# Reading a nanobody interface on a KEOPS complex subunit, one substitution at a time

The target is a KEOPS complex subunit from Thermoplasmatales archaeon SG8-52-4, possibly a single domain of it.

Target sequence: MKSFQNRWGEIMDFKCDIIIEFDTDEKVKNVKKSIEVDNFDFVTLKVIGKKLEAHIKAKSISSLLHTLDDYLACISIASNIVD

Starting binder, a nanobody, numbered sequentially along the chain shown: QVQLQESGGGLVQAGGSLRLSCAASGRTDSIISIGWFRQAPGKEREFVAAVYWLTGRTYNADSVKGRFTISRDNAKNTVSLQMNSLKPEDTAVYYCAARAFGGGRGREYSYWGQGTQVTVSS

Backbone model:
Amino acid sequence: MKSFQNRWGEIMDFKCDIIIEFDTDEKVKNVKKSIEVDNFDFVTLKVIGKKLEAHIKAKSISSLLHTLDDYLACISIASNIVD
Amino acid sequence: QVQLQESGGGLVQAGGSLRLSCAASGRTDSIISIGWFRQAPGKEREFVAAVYWLTGRTYNADSVKGRFTISRDNAKNTVSLQMNSLKPEDTAVYYCAARAFGGGRGREYSYWGQGTQVTVSS
Repeated sequence: MKSFQNRWGEIMDFKCDIIIEFDTDEKVKNVKKSIEVDNFDFVTLKVIGKKLEAHIKAKSISSLLHTLDDYLACISIASNIVD
Repeated sequence: QVQLQESGGGLVQAGGSLRLSCAASGRTDSIISIGWFRQAPGKEREFVAAVYWLTGRTYNADSVKGRFTISRDNAKNTVSLQMNSLKPEDTAVYYCAARAFGGGRGREYSYWGQGTQVTVSS
């Protein structure tokens, strides 16, 4: 049986879920398709209606912040390009 | 495609200041972030500082915190690195690099300038 101390030695994972709602289903689908080409290794994307869900994992808060900056920048650029 | 050109390098005495500039051209509306890296002779290239376009958020390496300030100039497509309290160990070739939408994997900097030499003397 694993001791309580083994859990203290594990690396803590941080999770962040971001939901962005767009004006139309069509926009969401086009935005998701355009940003997937950048292959975000630490981000899982899911479309539900007009919502784009991003499920992000990171090993530190600093890494999470960098991933969020990258993700949101891509969303902003994609939203301006995709009609 | 993004093209980058550094300027402002030179010789400066320890304790002095220097301001580097990075001019971006090409598909600049796709820029996610611009950063500075440096490489001293015989050493690996290391991160110095970066600024993100959307948020304006900046990131500095611990070795330069409190001494270097990265900023995006009011003139579009130009990023500056203000370097204060310079030390001989800051001597290196300084490179500007950009991350752009569609230019590579996630956090990889895909576009690089040719570099500018900074030499800090005693």

Everything below about structure or binding comes from computed models; none of it has been measured in a lab.

## 1. G104V + G106N

What would you expect if G104V + G106N were applied to the starting binder, the first parent?

Prediction: roughly unchanged binding, so the parent stays as it is. Both glycines sit in CDR3, where each only grazes the target's Asp38. In the model, Val104 shifts to an equally slight touch on Val37, while Asn106 gains a hydrogen bond to Asp38 and rests against it. A polar side chain next to an acidic one is a reasonable match, but the new contact brings no predicted gain.

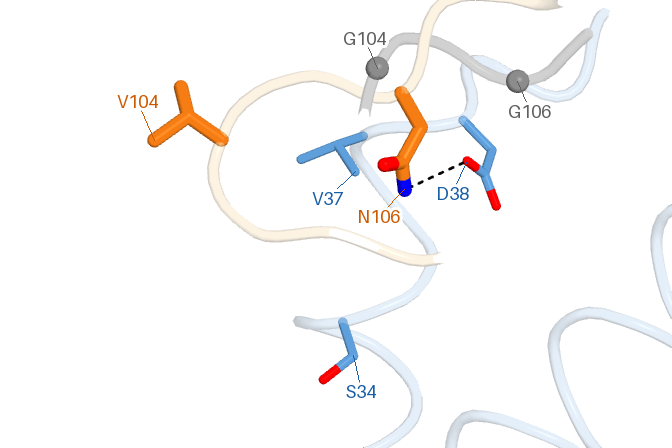
G104V + G106N beside the target's Ser34, Val37 and Asp38, with the old side chains in gray, the new ones in orange and the target's residues in blue. Throughout, dashed lines are the polar contacts of just the one model drawn; some don't hold up in repeat predictions, and the text doesn't count them.

## 2. R107L

True or false: relative to the parent, R107L would favor binding to the target.

Prediction: true; binding is expected to be stronger, and Leu107 is carried forward. In the parent, Arg107 of CDR3 forms a salt bridge with the target's Asp70. Leucine gives that up and instead lies against Asp38, Phe40, Asp70 and Cys74. Elsewhere, the binder's Leu54 loses its contacts with Leu72 and Ala73. The likely reason for the gain is that a nonpolar side chain suits Phe40 and Cys74 better than a charged one does.

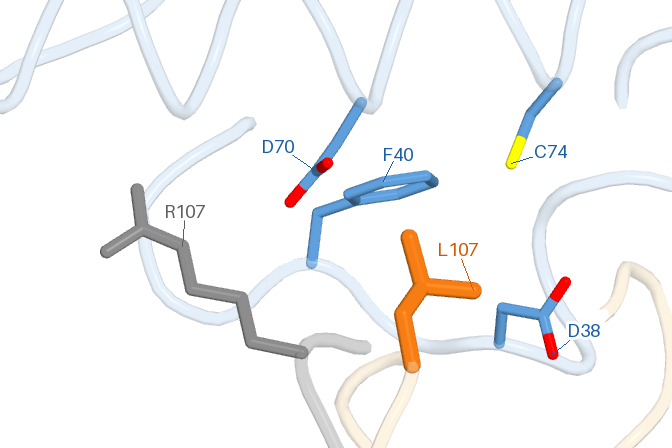
R107L with the target's Asp38, Phe40, Asp70 and Cys74.

## 3. R105L

Is R105L likely to be harmful to binding?

Prediction: yes, severely, with far weaker binding expected; the parent keeps Arg105. This CDR3 arginine makes only slight contact with the target's Asp38 and Asn39, and the model offers no dependable placement for the leucine. Losing a positive charge close to Asp38 may be part of the cause, but contacts this thin don't account for so large a drop.

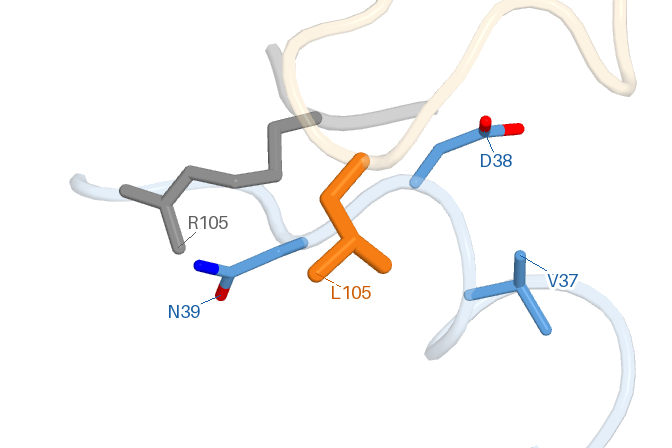
R105L near the target's Val37, Asp38 and Asn39.

## 4. Y59H

Good or bad for binding: Y59H?

Prediction: neither good nor bad; the candidate should bind about as well as the parent, which is kept. Tyr59, in CDR2, lies against the target's His66 and hydrogen-bonds to Asp69. Histidine, a smaller ring, loses the hydrogen bond and keeps only a light touch on His66. That looks like a real loss on paper, yet the prediction hardly moves, which suggests that the tyrosine's contacts carry little of the interface here.

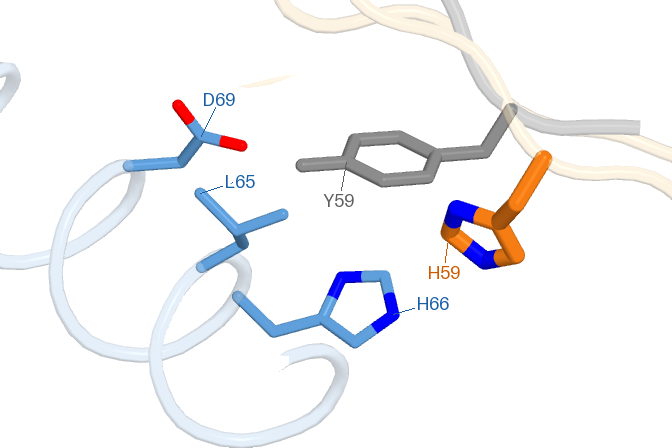
Y59H with the target's Leu65, His66 and Asp69.

## 5. R57Y

Would the R57Y candidate bind the target more weakly than the parent, or more strongly?

Prediction: more weakly, most likely, so Arg57 stays. This CDR2 arginine lies against the target's Leu65 and forms a salt bridge with Asp69. Tyrosine has no positive charge to offer Asp69, and its ring is bulky. Either could be the problem, and this candidate can't separate them, because the model gives no reliable position for the new side chain.

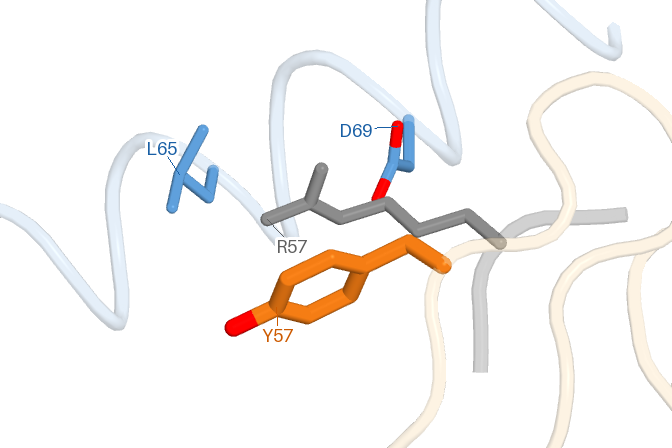
R57Y with the target's Leu65 and Asp69.

## 6. L54Y + L107M

Could L54Y + L107M weaken the interaction with the target?

Prediction: yes, it likely weakens it, and both leucines remain in the parent. Leu54, in CDR2, touches the target's Ser76 only slightly. Leu107, in CDR3, does more, covering Asp38, Phe40, Asp70 and Cys74. Neither replacement is placed clearly enough to read its contacts. Methionine is nonpolar like leucine, while tyrosine is much larger than the leucine it replaces, but with both changed at once the blame can't be assigned.

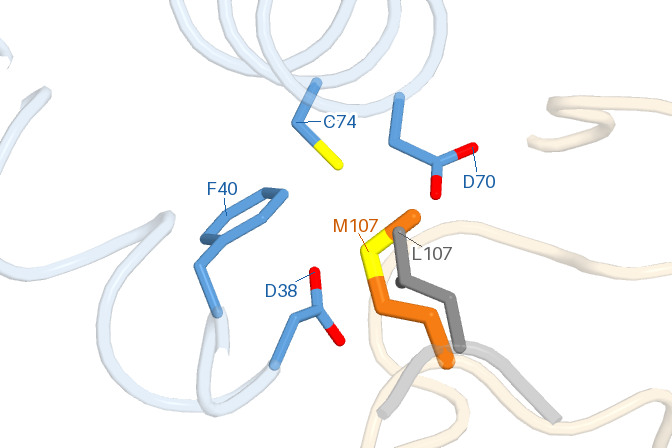
L107M, from the L54Y + L107M candidate, with the target's Asp38, Phe40, Asp70 and Cys74.

## 7. Y52H

What would you expect if Y52H were applied to the parent?

Prediction: roughly unchanged binding, so Tyr52 stays for now. In CDR2, Tyr52 lies against the target's Asp69 and Asp70 and hydrogen-bonds to Asp70. Histidine keeps that bond, stays against Asp69 and adds a hydrogen bond to the backbone of Asp69. Nearby, the binder's Leu54 reaches Leu72 and Ala73, and its Thr55 bonds to Asp69. The contact list grows, yet the predicted strength doesn't, and the contacts don't say why.

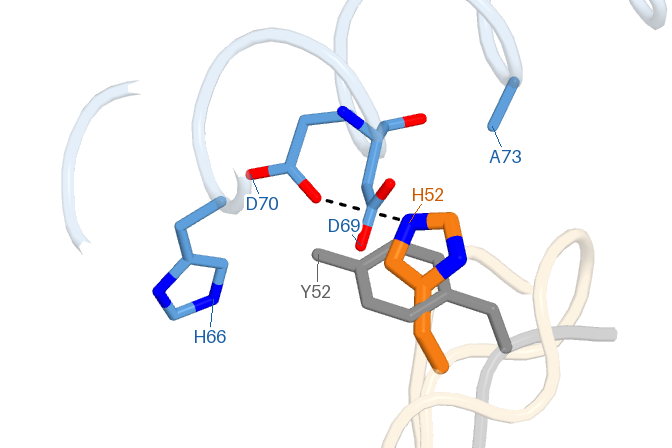
Y52H with the target's His66, Asp69, Asp70 and Ala73.

## 8. Y59R + L107I

True or false: relative to the parent, Y59R + L107I would favor binding to the target.

Prediction: false; it would disfavor binding, and by a wide margin. The parent keeps Tyr59, with its contact on the target's His66 and hydrogen bond to Asp69, and Leu107, set against Asp38, Phe40, Asp70 and Cys74. The model can't place either new side chain dependably. Isoleucine is as nonpolar as leucine but differently shaped, and arginine swaps an aromatic ring for a charge. Which of them does the damage is not resolved.

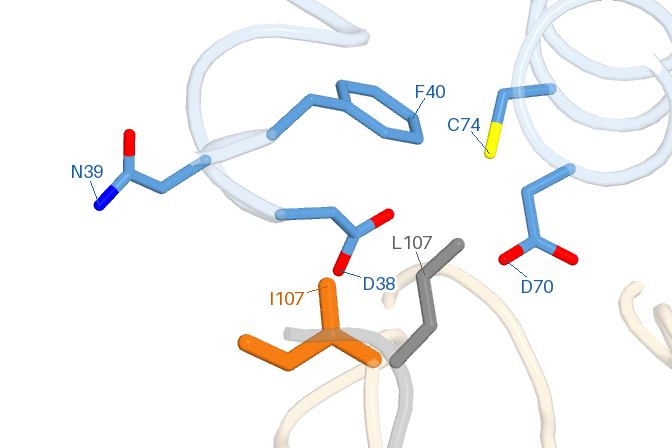
L107I, from the Y59R + L107I candidate, with the target's Asp38, Asn39, Phe40, Asp70 and Cys74.

## 9. Y52H + G106Y

Is Y52H + G106Y likely to be harmful to binding?

Prediction: no, likely neutral; the parent is unchanged. His52 makes the same contacts with the target's Asp69 and Asp70 as it does alone, and Leu54 and Thr55 gain the same neighbors. In CDR3, residue 106 keeps its backbone-to-backbone hydrogen bond with Asp38, and the tyrosine side chain now covers that aspartate too. Meanwhile the backbone of Gly104 loses its own hydrogen bond to Asp38. The gains and the loss may offset each other, though that is only an inference.

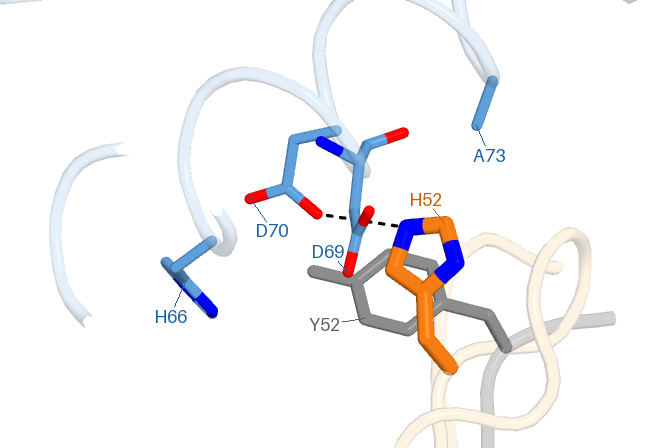
Y52H, from the Y52H + G106Y candidate, with the target's His66, Asp69, Asp70 and Ala73.

## 10. S30T + Y59R

Good or bad for binding: S30T + Y59R?

Prediction: bad; weaker binding is expected, and the parent keeps Ser30 and Tyr59. Ser30, in CDR1, only brushes the target's Ile77, and threonine is a modest change in size. Tyr59 has the fuller role, against His66 and bonded to Asp69. Suspicion falls more naturally on the arginine, but the two substitutions arrive together and neither is clearly placed, so that remains a guess.

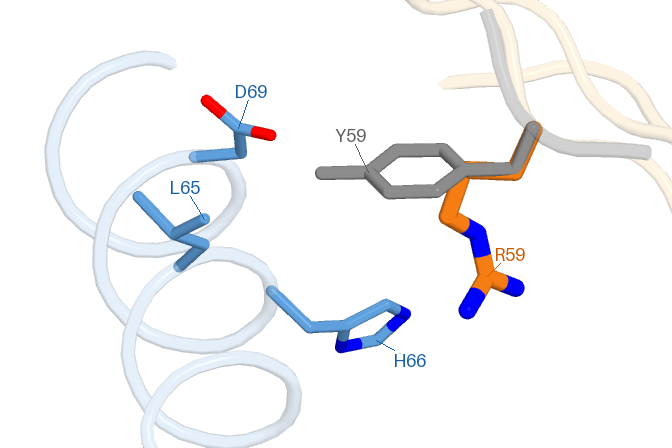
Y59R, from the S30T + Y59R candidate, with the target's Leu65, His66 and Asp69.

## 11. R57V

Would the R57V candidate bind the target more weakly than the parent, or more strongly?

Prediction: probably neither; the two should be roughly equal, and Arg57 stays. Valine gives up the salt bridge with the target's Asp69 and the contact with Leu65, leaving only a faint touch on Asp69. Set beside R57Y, this is informative. Both remove the charge, but only tyrosine is predicted to weaken binding, so the tyrosine's bulk is a likelier culprit than the missing salt bridge.

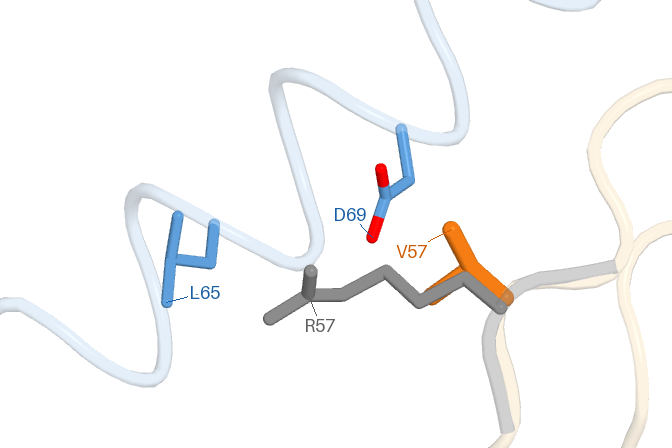
R57V with the target's Leu65 and Asp69.

## 12. F101W

Could F101W weaken the interaction with the target?

Prediction: yes, it likely weakens it, so Phe101 stays in the parent. This CDR3 residue is surrounded by target residues, touching Ser34, Ile35, Cys74, Ile77, Ala78 and Ile81. Tryptophan is also aromatic but larger, and the model finds no dependable placement for it. A plausible reading is that the site has little room for a bigger ring.

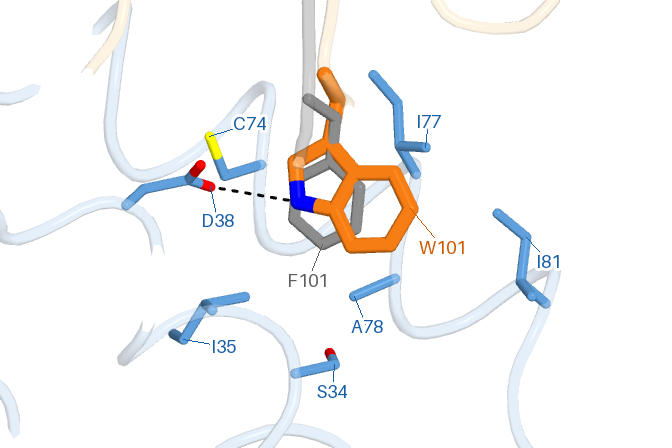
F101W with the target's Ser34, Ile35, Asp38, Cys74, Ile77, Ala78 and Ile81.

## 13. Y52N + F101Y

What would you expect if Y52N + F101Y were applied to the parent?

Prediction: stronger binding, probably; both substitutions are carried forward with Leu107. Asn52 keeps the hydrogen bond to the target's Asp70, stays against Asp69 and adds a hydrogen bond to that residue's backbone. Tyr101 gains a hydrogen bond to Ser34 and holds on to Ile77, Ala78 and Ile81, but leaves Ile35 and Cys74.

The surroundings shift too. Ile32 trades Ala73 for Asp70, Ser33 bonds to Asp70, and Phe47 meets His66, while the backbones of Gly102 and Gly104 lose their hydrogen bonds to Asp38. Added polar contacts may explain the gain, but the pair has to share the credit.

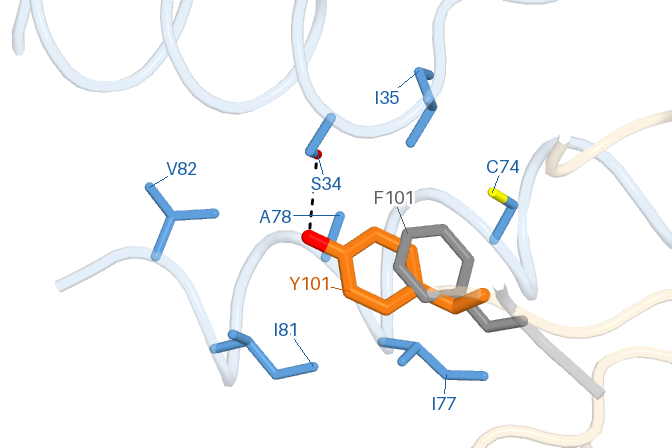
F101Y, from the Y52N + F101Y candidate, with the target's Ser34, Ile35, Cys74, Ile77, Ala78, Ile81 and Val82.

## 14. N52D + G104L

True or false: relative to the new parent, N52D + G104L would favor binding to the target.

Prediction: false; it would disfavor binding, with a large loss expected. The parent keeps Asn52, with its bonds to the target's Asp69 and Asp70, and Gly104, which only skims Glu36 and Val37. Aspartate is close to asparagine in size but negatively charged, and it would face two aspartates, so repulsion is a fair suspicion. The larger side chain at 104 could contribute as well, and neither is clearly placed.

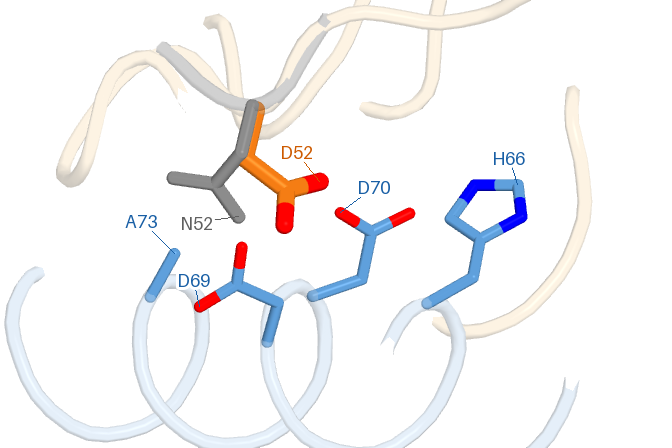
N52D, from the N52D + G104L candidate, with the target's His66, Asp69, Asp70 and Ala73.

## 15. Y101R + L107F

Is Y101R + L107F likely to be harmful to binding?

Prediction: yes, likely very harmful; the parent keeps both of its CDR3 residues. Tyr101 bonds to the target's Ser34 and lies against Ile77, Ala78 and Ile81. Leu107 now sits against Val37, Phe40, Val43 and Tyr71. Placing a charged arginine among mostly nonpolar neighbors is an obvious concern, but phenylalanine is also bulkier than leucine, and the candidate doesn't separate the two effects.

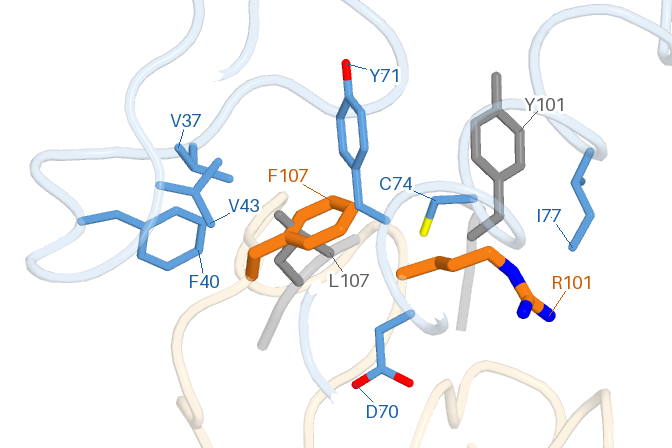
Y101R + L107F with the target's Val37, Phe40, Val43, Asp70, Tyr71, Cys74 and Ile77.

## 16. N52Y

Good or bad for binding: N52Y, which restores the starting residue at this position?

Prediction: bad, with far weaker binding expected; Asn52 stays. This isolates position 52 in the present parent, where Tyr101 and Leu107 are in place. Asparagine's hydrogen bonds to the target's Asp69 backbone and to Asp70 are at stake, and the returning tyrosine has no dependable placement. The smaller, polar side chain seems to suit this spot, at least alongside Tyr101.

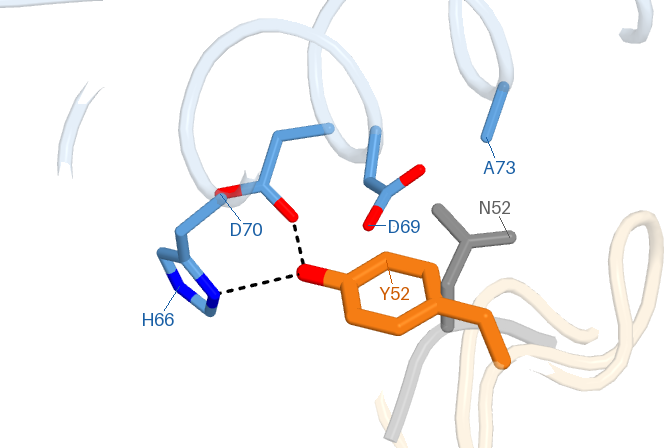
N52Y with the target's His66, Asp69, Asp70 and Ala73.

## 17. G106P

Would the G106P candidate bind the target more weakly than the parent, or more strongly?

Prediction: more strongly, most likely, and by a large margin; Pro106 is carried forward. Gly106 has only slight contact with the target's Ile35 and Cys74, whereas proline rests firmly against both. Next to it, Gly104 forms a backbone-to-backbone hydrogen bond with Glu36, and Arg105 settles against Glu36. A compact nonpolar side chain facing Ile35 and Cys74 is a sensible explanation.

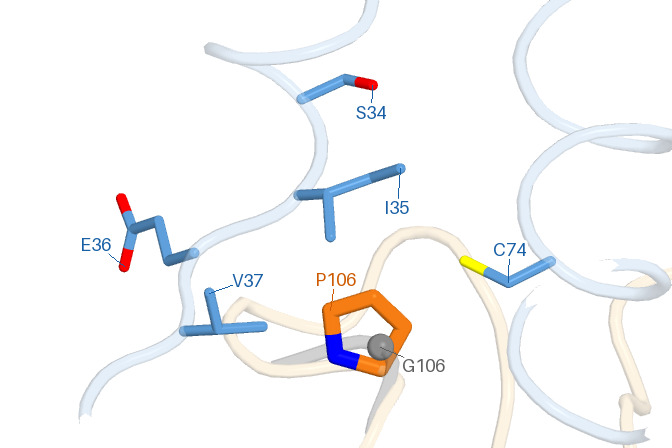
G106P with the target's Ser34, Ile35, Glu36, Val37 and Cys74.

## 18. E108Q

Could E108Q weaken the interaction with the target?

Prediction: unlikely; it should stay similar, and the parent keeps Glu108. This CDR3 residue lies against the target's Phe40, and glutamine, nearly the same size but uncharged, does the same. The negative charge therefore seems to matter little here.

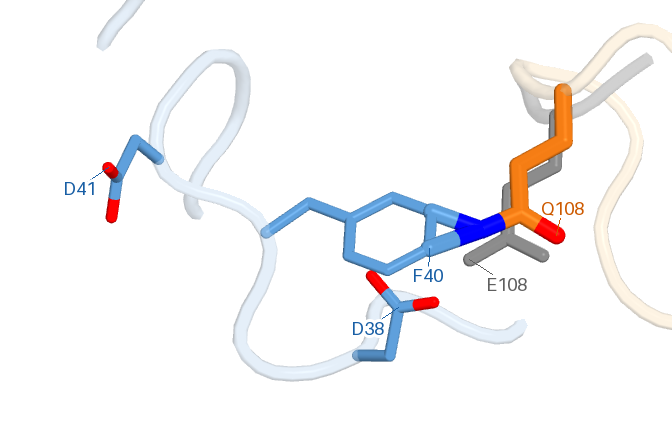
E108Q with the target's Asp38, Phe40 and Asp41.

## The final design

The best design overall is the parent left standing after the last candidate. It carries Y52N + F101Y + G106P + R107L and is predicted to bind far better than the starting binder, through an interface modelled with moderate confidence.

Final sequence: QVQLQESGGGLVQAGGSLRLSCAASGRTDSIISIGWFRQAPGKEREFVAAVNWLTGRTYNADSVKGRFTISRDNAKNTVSLQMNSLKPEDTAVYYCAARAYGGGRPLEYSYWGQGTQVTVSS

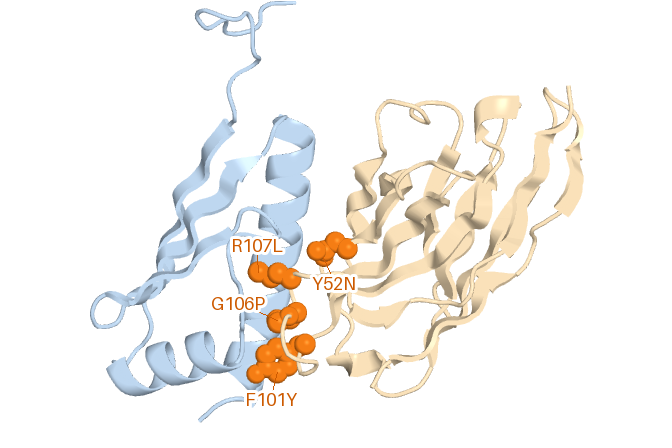
The whole modelled complex, with the target in pale blue, the binder in pale orange and the side chains that differ from the start as orange spheres.

## What this target wants from a binder

The predictions favor a binder that meets two kinds of surface at once: an acidic one, formed by the target's Glu36, Asp38, Asp69 and Asp70, and a nonpolar one around Ile35, Phe40, Cys74, Ile77, Ala78 and Ile81.

On the nonpolar side, CDR3 does most of the work. Position 106 favors proline; asparagine and tyrosine, each tried with a partner, brought no predicted gain. Position 107 favors leucine over arginine. Methionine, isoleucine and phenylalanine all came in weaker candidates, but never alone, so the case against them is open. Position 101 seems to want an aromatic ring no larger than tyrosine: tryptophan is predicted to hurt, and arginine appeared only in a much weaker pair. Tyrosine's own advantage over phenylalanine was never separated from Y52N.

On the acidic side, position 52 favors asparagine once Tyr101 is present, and a negative charge there looks risky, though aspartate was tried only with G104L. Arg105 is worth keeping, since its loss is predicted to be costly and the final model pairs it with Asp38. Arg99, never varied, forms a salt bridge with Asp70. Arg57 pairs with Asp69, yet valine is tolerated there while tyrosine is not, so avoiding bulk appears to matter more than keeping the charge.

Other positions look more forgiving. Histidine is tolerated at 59, although arginine appeared there only in weaker pairs, and glutamine does as well as glutamate at 108. The broader lesson is that new contacts alone don't guarantee a better prediction: the larger gains came where side chain and surface matched in size and polarity.